# Mutating a nanobody against a DUF4139 domain-containing protein

The target is a DUF4139 domain-containing protein from Candidatus Hydrogenedentes bacterium ADurb.Bin179.

Target sequence: MRLTLGKAFDVVGDRTQDDYKALGPNSHESAFTIVVRNRKDTAIKVDVVEPMPGDWTVLEESSPHVKKDARTAIFTLDVPADGEVKLSYRVRVKS

Starting nanobody: QVQLQESGGGLVQPGGSLRLSCAASGTISSEDNMGWYRQAPGKERELVASIIGGRIIVYAESVEGRFTISRDNVKNTLYLQMNSLKPEDTAMYYCRDNDLQSWGQGTQVTVSS

Predicted starting complex, target first:
């Protein structure tokens, strides 16, 4: 039996920190862009699981998140066949 | 050579739950692409769920909302929590590390009344 190579690496993600802003000794804002590329010939739904330290609040987002627990946000993205989706968000963290 | 070993399969009634585990014999990068696959008799092996780069989770449509993939990087263990099991989930379930191109030996899940 042989798996098709395309199925082995069908979805690729890149994460970039776009900005960082210190607000005080225990407080900062960060902004990120995550690009998800879908090499499958069908649309897919993906979860981007983002760890969140301390007391966090999402200030801006290109797609809605769900708070899974005190340390985790999940962004669910619909990624078109042979396409890509860009997730961007800004978060404020108080520790 | 890293070896993968699945466990947690068994016989369960429809609507039941199982938790599969995949233990690695050595260190696996937290950014490896890992996943769960399944194969029912007479069918091709299909992707059930994967974690790509330790962060992006993909589910097959047939299991979305019922199955949850997770990973403990300290224990080098990949998990699949399977809830609301249906007879069509009956299959041999395999763990895979796509970056190492390693498979486990499989664990049987049978959903039957």
């Amino acid at each position: 039996m042989r798996l098709t190579l395309g199925k082995a690496f069908d979805v690729v993600g890149d994460r970039t920190q776009d900005d960082y802003k210190a607000l005080g000794p225990n407080s900062h804002e960060s902004a990120f862009t995550i690009v998800v590329r879908n090499r499958k010939d069908t649309a897919i739904k993906v979860d981007v699981v983002e760890p969140m330290p301390g007391d966090w609040t999402v200030l801006e987002e290109s797609s809605p998140h769900v708070k899974k627990d005190a340390r985790t946000a999940i962004f669910t993205l619909d990624v078109p066949a042979d396409g890509e989706v860009k997730l961007s968000y800004r978060v404020r963290v108080k520790s | 050579q890293v070896q993968l070993q699945e466990s947690g399969g068994g016989l369960v009634q429809p609507g039941g739950s199982l938790r599969l585990s995949c233990a690695a014999s050595g260190t696996i990068s937290s950014e490896d692409n890992m996943g769960w696959y399944r194969q029912a008799p007479g069918k091709e092996r299909e992707l059930v769920a994967s974690i790509i780069g330790g962060r992006i989770i993909v589910y097959a449509e047939s299991v979305e909302g019922r199955f949850t993939i997770s990973r403990d990087n300290v224990k080098n263990t990949l998990y699949l929590q399977m809830n609301s099991l249906k007879p069509e989930d009956t299959a041999m379930y395999y763990c895979r590390d796509n970056d190492l191109q390693s498979w486990g030996q499989g664990t049987q899940v049978t959903v039957s009344s």

Every structure and outcome here is a computed view of the interface, not a laboratory measurement.

## 1. R55E

The predicted verdict on R55E, in CDR2, is detrimental. The nanobody's Arg55 makes a backbone hydrogen bond with target Val49 and a salt bridge with target Glu50, although it also lies near target Arg15. With glutamate, the nanobody cannot be placed reliably. A plausible cause is that attraction to Glu50 turns into repulsion. The starting design remains the current lead.

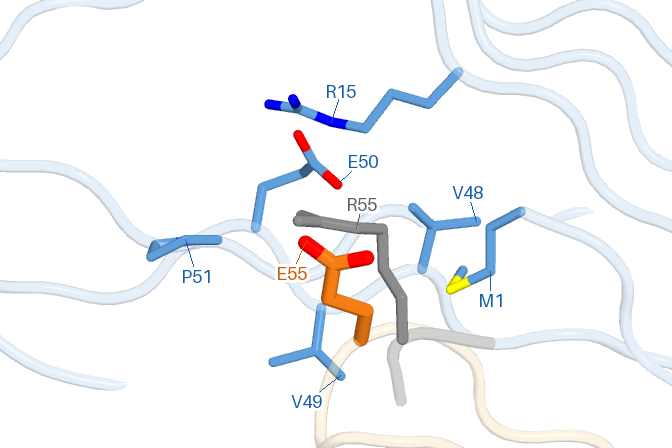
R55E near target Arg15, Val49 and Glu50, with the old side chain gray, the new one orange and target residues blue. Dashes in these pictures mark polar contacts in a single prediction; the text follows the consensus of the predictions, so the two can differ.

## 2. N33R and N98R

After N33R in CDR1 and N98R in CDR3, the predicted affinity is far lower. Both asparagines only graze target Phe9, with Asn98 also brushing target Ala8, and the mutant has no convincing binding mode. Two long, positive side chains may be hard to accommodate beside the same loop, but neither can be blamed individually.

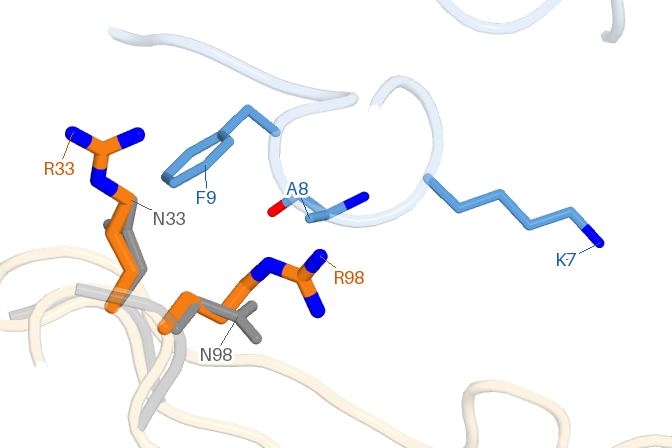
N33R and N98R laid onto the earlier design's pose, beside target Lys7, Ala8 and Phe9.

## 3. V58G and N98D

For V58G with N98D, modelled binding shows a large loss against the current lead. Val58 in CDR2 rests against target Val11, whereas Asn98 hardly reaches the target, and the mutant's placement is uncertain. Glycine removes a hydrophobic contact and loosens the backbone, which could explain the loss, though the new aspartate may contribute.

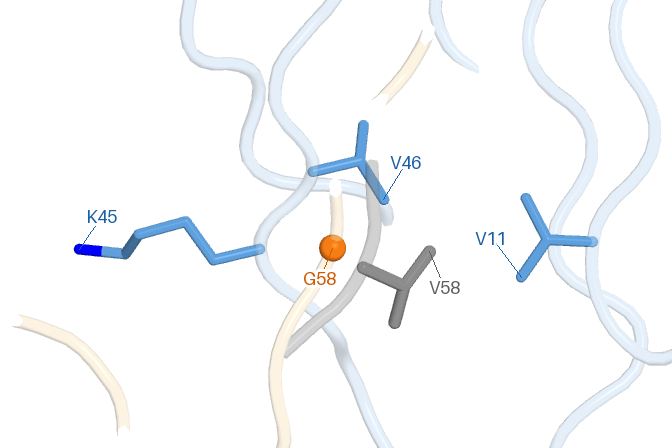
V58G laid onto the earlier design's pose, with target Val11, Lys45 and Val46.

## 4. R55L and I57N

The CDR2 pair R55L and I57N is computed to be inconsequential, and is not kept. Leu55 gives up the salt bridge, escapes the like charge of target Arg15 and meets target Leu5. Asn57 loses the isoleucine's packing against target Val49. Both backbone hydrogen bonds survive, from position 55 to target Val49 and from 57 to target Asp47, so the main chain may hold this segment while side-chain gains and losses cancel.

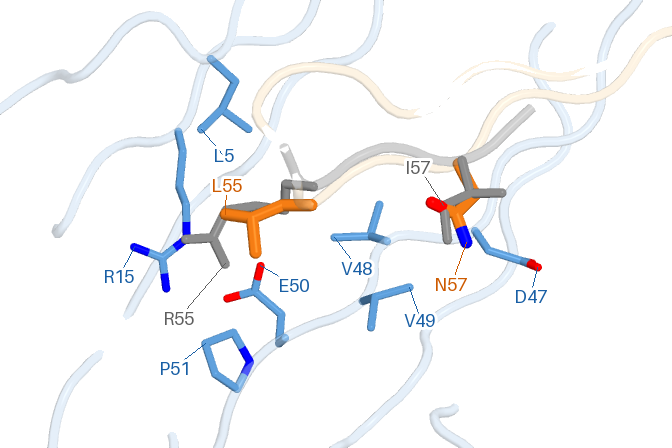
R55L and I57N with target Leu5, Arg15, Asp47, Val49 and Glu50.

## 5. Y59D

After Y59D, the expected affinity is lower. Tyr59 in CDR2 makes only glancing contact with target Lys45 and Asp47, yet the mutant no longer docks convincingly. Such light contacts explain little, though a carboxylate near Asp47 may be unfavorable.

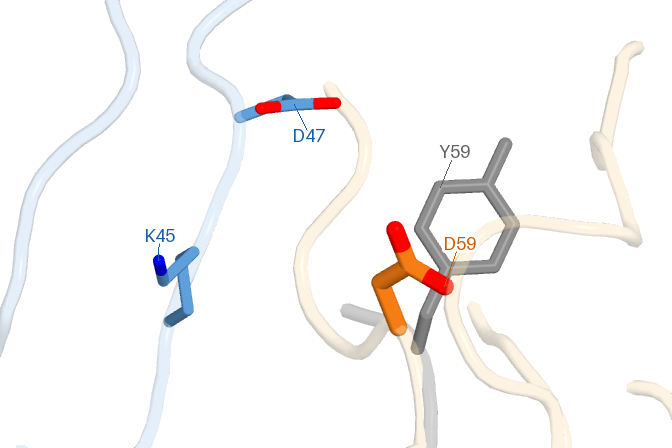
Y59D laid onto the earlier design's pose, next to target Lys45 and Asp47.

## 6. G53L

For G53L, predicted binding shows a large gain over the current lead. Gly53 in CDR2 has no consistent contact, while leucine lies against target Gly13 and Asp14. Elsewhere, the nanobody's Ile52 picks up target Val12, and its framework Glu64 loses contact with target Lys45. A glycine leaves the target strand's backbone exposed, and leucine probably covers that patch. This mutant becomes the current lead.

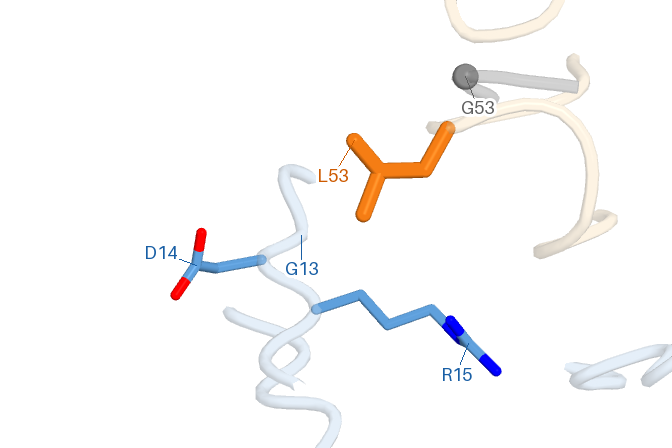
G53L beside target Gly13, Asp14 and Arg15.

## 7. N98R

On the Leu53 background, the computed effect of N98R is negligible. The nanobody's Asn98 now sits against target Phe9, and arginine makes the same contact without adding another. The current lead keeps its asparagine.

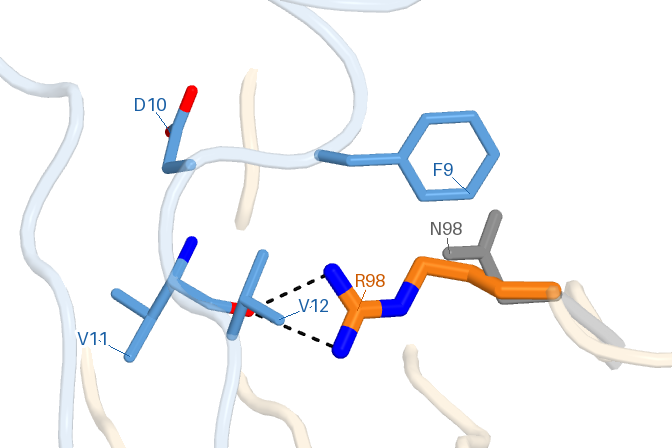
N98R with target Phe9, Asp10, Val11 and Val12.

## 8. L53H

After L53H, the modelled affinity is far lower. Leucine's packing against target Gly13 and Asp14 gives way to a complex with no dependable arrangement. Bulk alone is apparently insufficient: a flat, polar imidazole seems a poor substitute for an aliphatic side chain here.

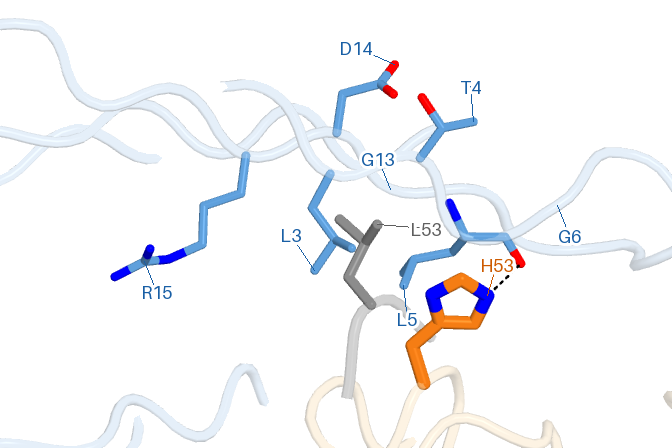
L53H with target Leu3 to Gly6 and Gly13 to Arg15.

## 9. I52T

For I52T, computed binding falls below that of the current lead. Ile52 in CDR2 packs against target Val11 and Val12, whereas threonine only skims target Val11 and Gly13. It keeps the branched shape but is smaller and polar, which probably suits these valines less well.

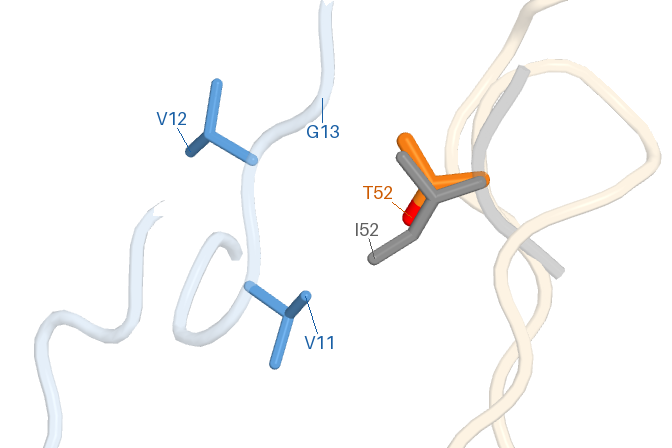
I52T near target Val11, Val12 and Gly13.

## 10. I52V and N98W

Combining I52V with N98W is predicted to be detrimental. Val52 holds on to target Val11 but loses Val12, and Trp98 leans on target Ala8 instead of Phe9. Either the shorter reach in CDR2 or the shifted contact in CDR3 could be responsible.

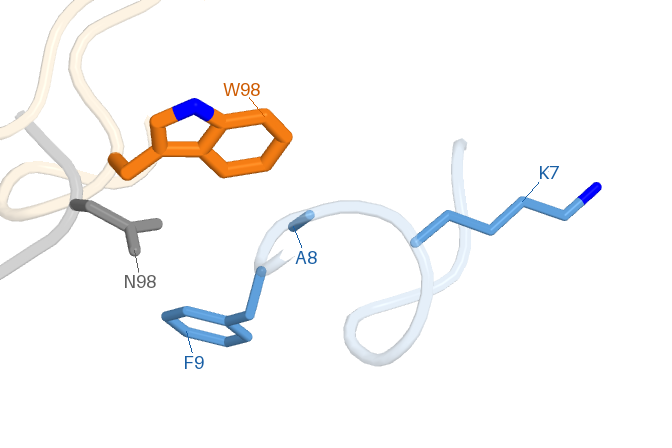
N98W beside target Lys7, Ala8 and Phe9.

## 11. I52V and I57K

After I52V and I57K, the predicted affinity is lower. Here Val52 retains target Val11 and Val12, and Lys57 keeps both the backbone bond to target Asp47 and the packing against target Val49, so the contacts do not explain the loss. Both mutants carrying Val52 fare worse, which casts suspicion on it without isolating it.

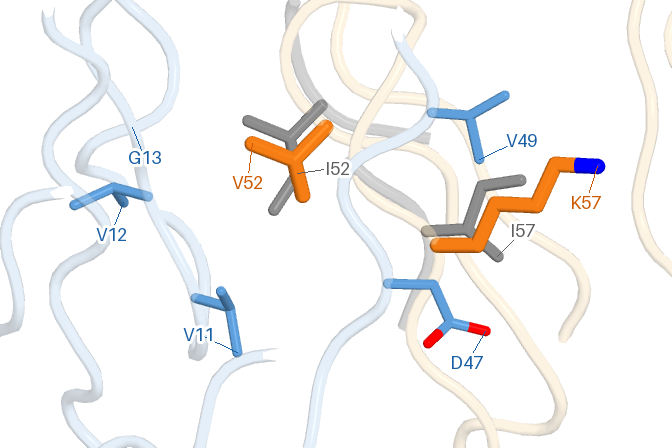
I52V and I57K with target Val11, Val12, Asp47 and Val49.

## 12. R55I

For R55I, modelled binding is on a par with the current lead, which stays unchanged. Ile55 keeps the backbone bond to target Val49 and packs against that residue, giving up arginine's contacts with target Arg15 and Glu50. The nanobody's Ile52 also loses target Val12. New packing and relief from Arg15's charge may offset the lost salt bridge.

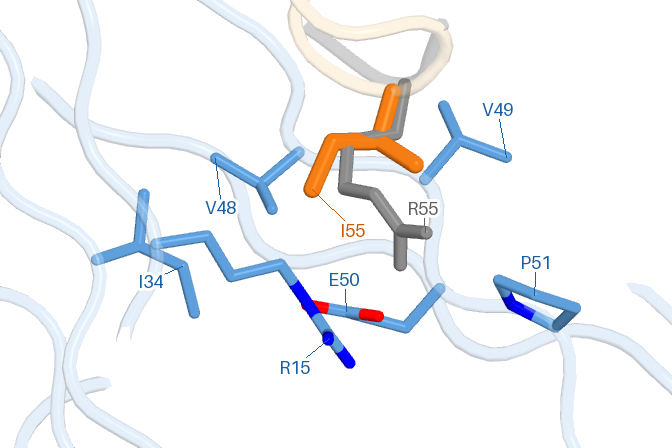
R55I among target Arg15, Ile34, Val49 and Glu50.

## 13. I57L and L100S

The predicted verdict on I57L with L100S is beneficial. Leu57 preserves the backbone bond to target Asp47 and the contact with target Val49, and now packs against Asp47 too. The nanobody's Glu64 regains target Lys45, while its Arg55 stops packing against target Glu50 but keeps the salt bridge. Position 100 in CDR3 makes no lasting contact as either residue. Leu57 is thus the more visible candidate, though an indirect effect of Ser100 is possible. Both mutations join Leu53 in the current lead.

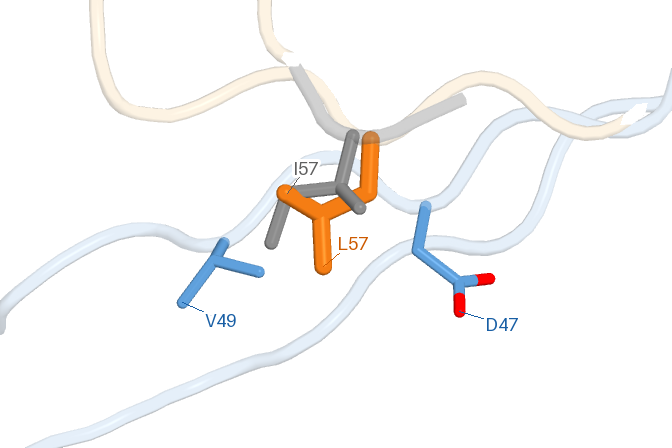
I57L next to target Asp47 and Val49.

## 14. L57I and V58I

After L57I and V58I, the expected affinity is far lower. Returning to Ile57 removes the packing against target Asp47, although the backbone bond remains. In the current lead, Val58 nestles among target Val11, Ile44 and Val46, whereas Ile58 touches only Val11. The larger residue may fit this hydrophobic cluster poorly, but its effect cannot be separated from the reversion.

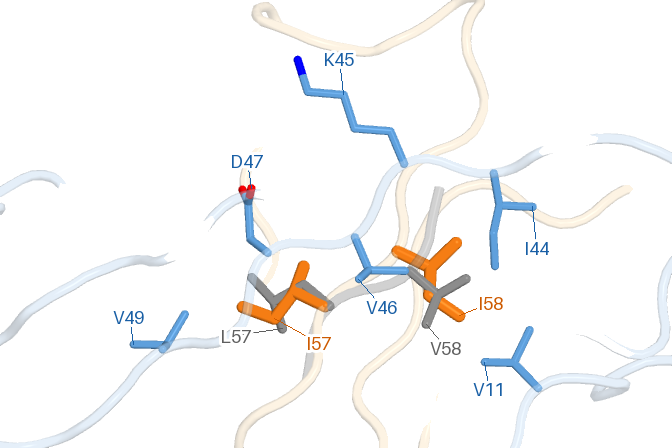
L57I and V58I with target Val11, Ile44, Val46, Asp47 and Val49.

## 15. R55I

For R55I, now alongside Leu57 and Ser100, predicted binding is about level with the current lead. Isoleucine again trades the charged contacts for packing against target Val49 and keeps the backbone bond. The nanobody's Tyr37 gains target Ala8, while its Leu57 stops packing against target Asp47. The exchanges appear to balance, and Arg55 stays.

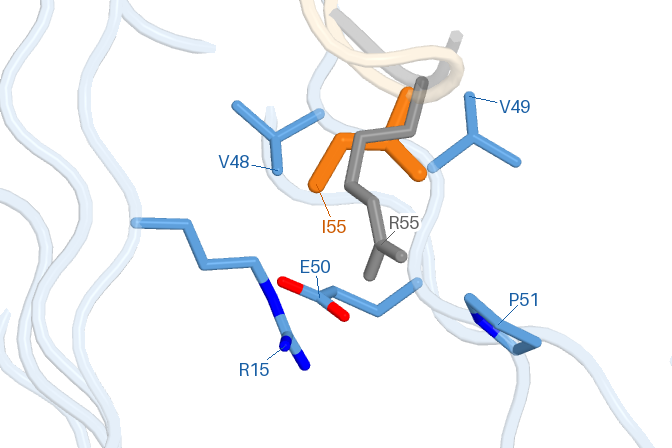
R55I near target Arg15, Val49 and Glu50.

## 16. N98R

Added to Leu53, Leu57 and Ser100, N98R is predicted to be strongly beneficial. Asn98 has no persistent contact in this background, whereas arginine lies against target Phe9 and hydrogen-bonds to the backbone of target Val11. Framework Tyr37 gains a hydrogen bond to target Asp10, and Ile56 in CDR2 meets target Ile34. In exchange, Ile52 loses target Val12 and Leu57 its packing against target Asp47.

The same mutation is neutral in mutant 7, and the backgrounds differ only by I57L and L100S. One or both may position CDR3 so that arginine can reach the target backbone. The mutation is kept.

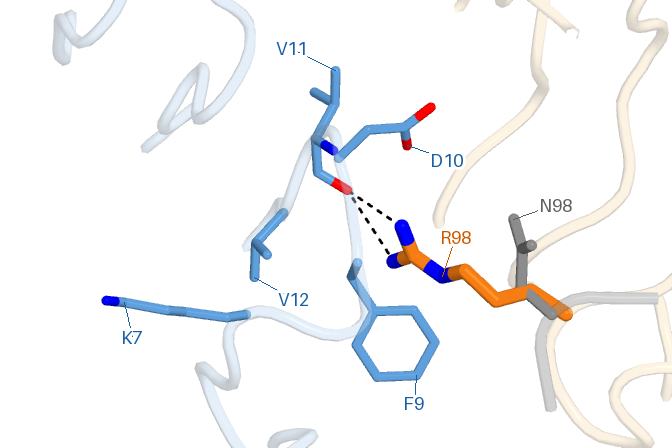
N98R with target Lys7, Phe9, Asp10, Val11 and Val12.

## What this target wants from a binder

The best design carries G53L, I57L, N98R and L100S. Its predicted binding is far better than that of the starting nanobody, and its interface is modelled with confidence.

Final sequence: QVQLQESGGGLVQPGGSLRLSCAASGTISSEDNMGWYRQAPGKERELVASIILGRILVYAESVEGRFTISRDNVKNTLYLQMNSLKPEDTAMYYCRDRDSQSWGQGTQVTVSS

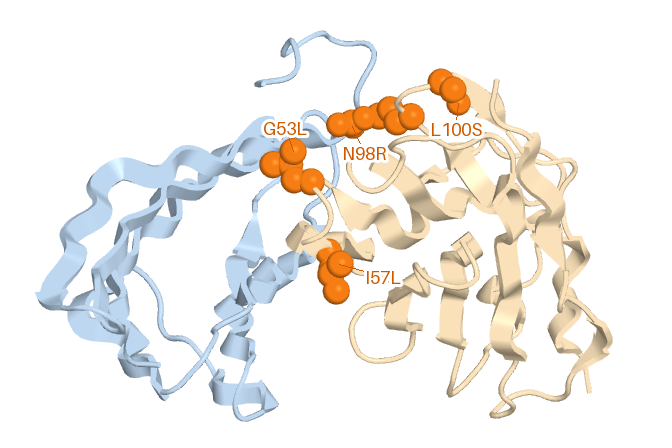
The whole final complex, with the target pale blue, the nanobody pale orange and the side chains that differ from the start as orange spheres.

The predictions favor a CDR2 that pairs with a target strand, through backbone bonds from nanobody positions 55, 57 and 59 to target Val49, Asp47 and Lys45, respectively. Around this pairing they favor aliphatic side chains of the right shape: Ile52 against target Val11, Leu53 over target Asp14, Val58 against target Val11 and Ile44, and probably Leu57 against target Val49. Position 55 is more permissive, accepting arginine or isoleucine about equally.

At the target's Phe9 and Asp10 loop, the predictions favor Arg98, accompanied by a hydrogen bond from Tyr37, though the benefit appears only in the background with Leu57 and Ser100. Framework Leu47, Glu61 and Glu64 complete the interface against target Lys40, Ala43 and Lys45.

The predictions argue against acidic residues at nanobody positions 55 and 59, threonine at 52, and glycine or histidine at 53. Shortening Ile52 to valine or changing the size of Val58 also looks unfavorable, although that evidence comes only from double mutants.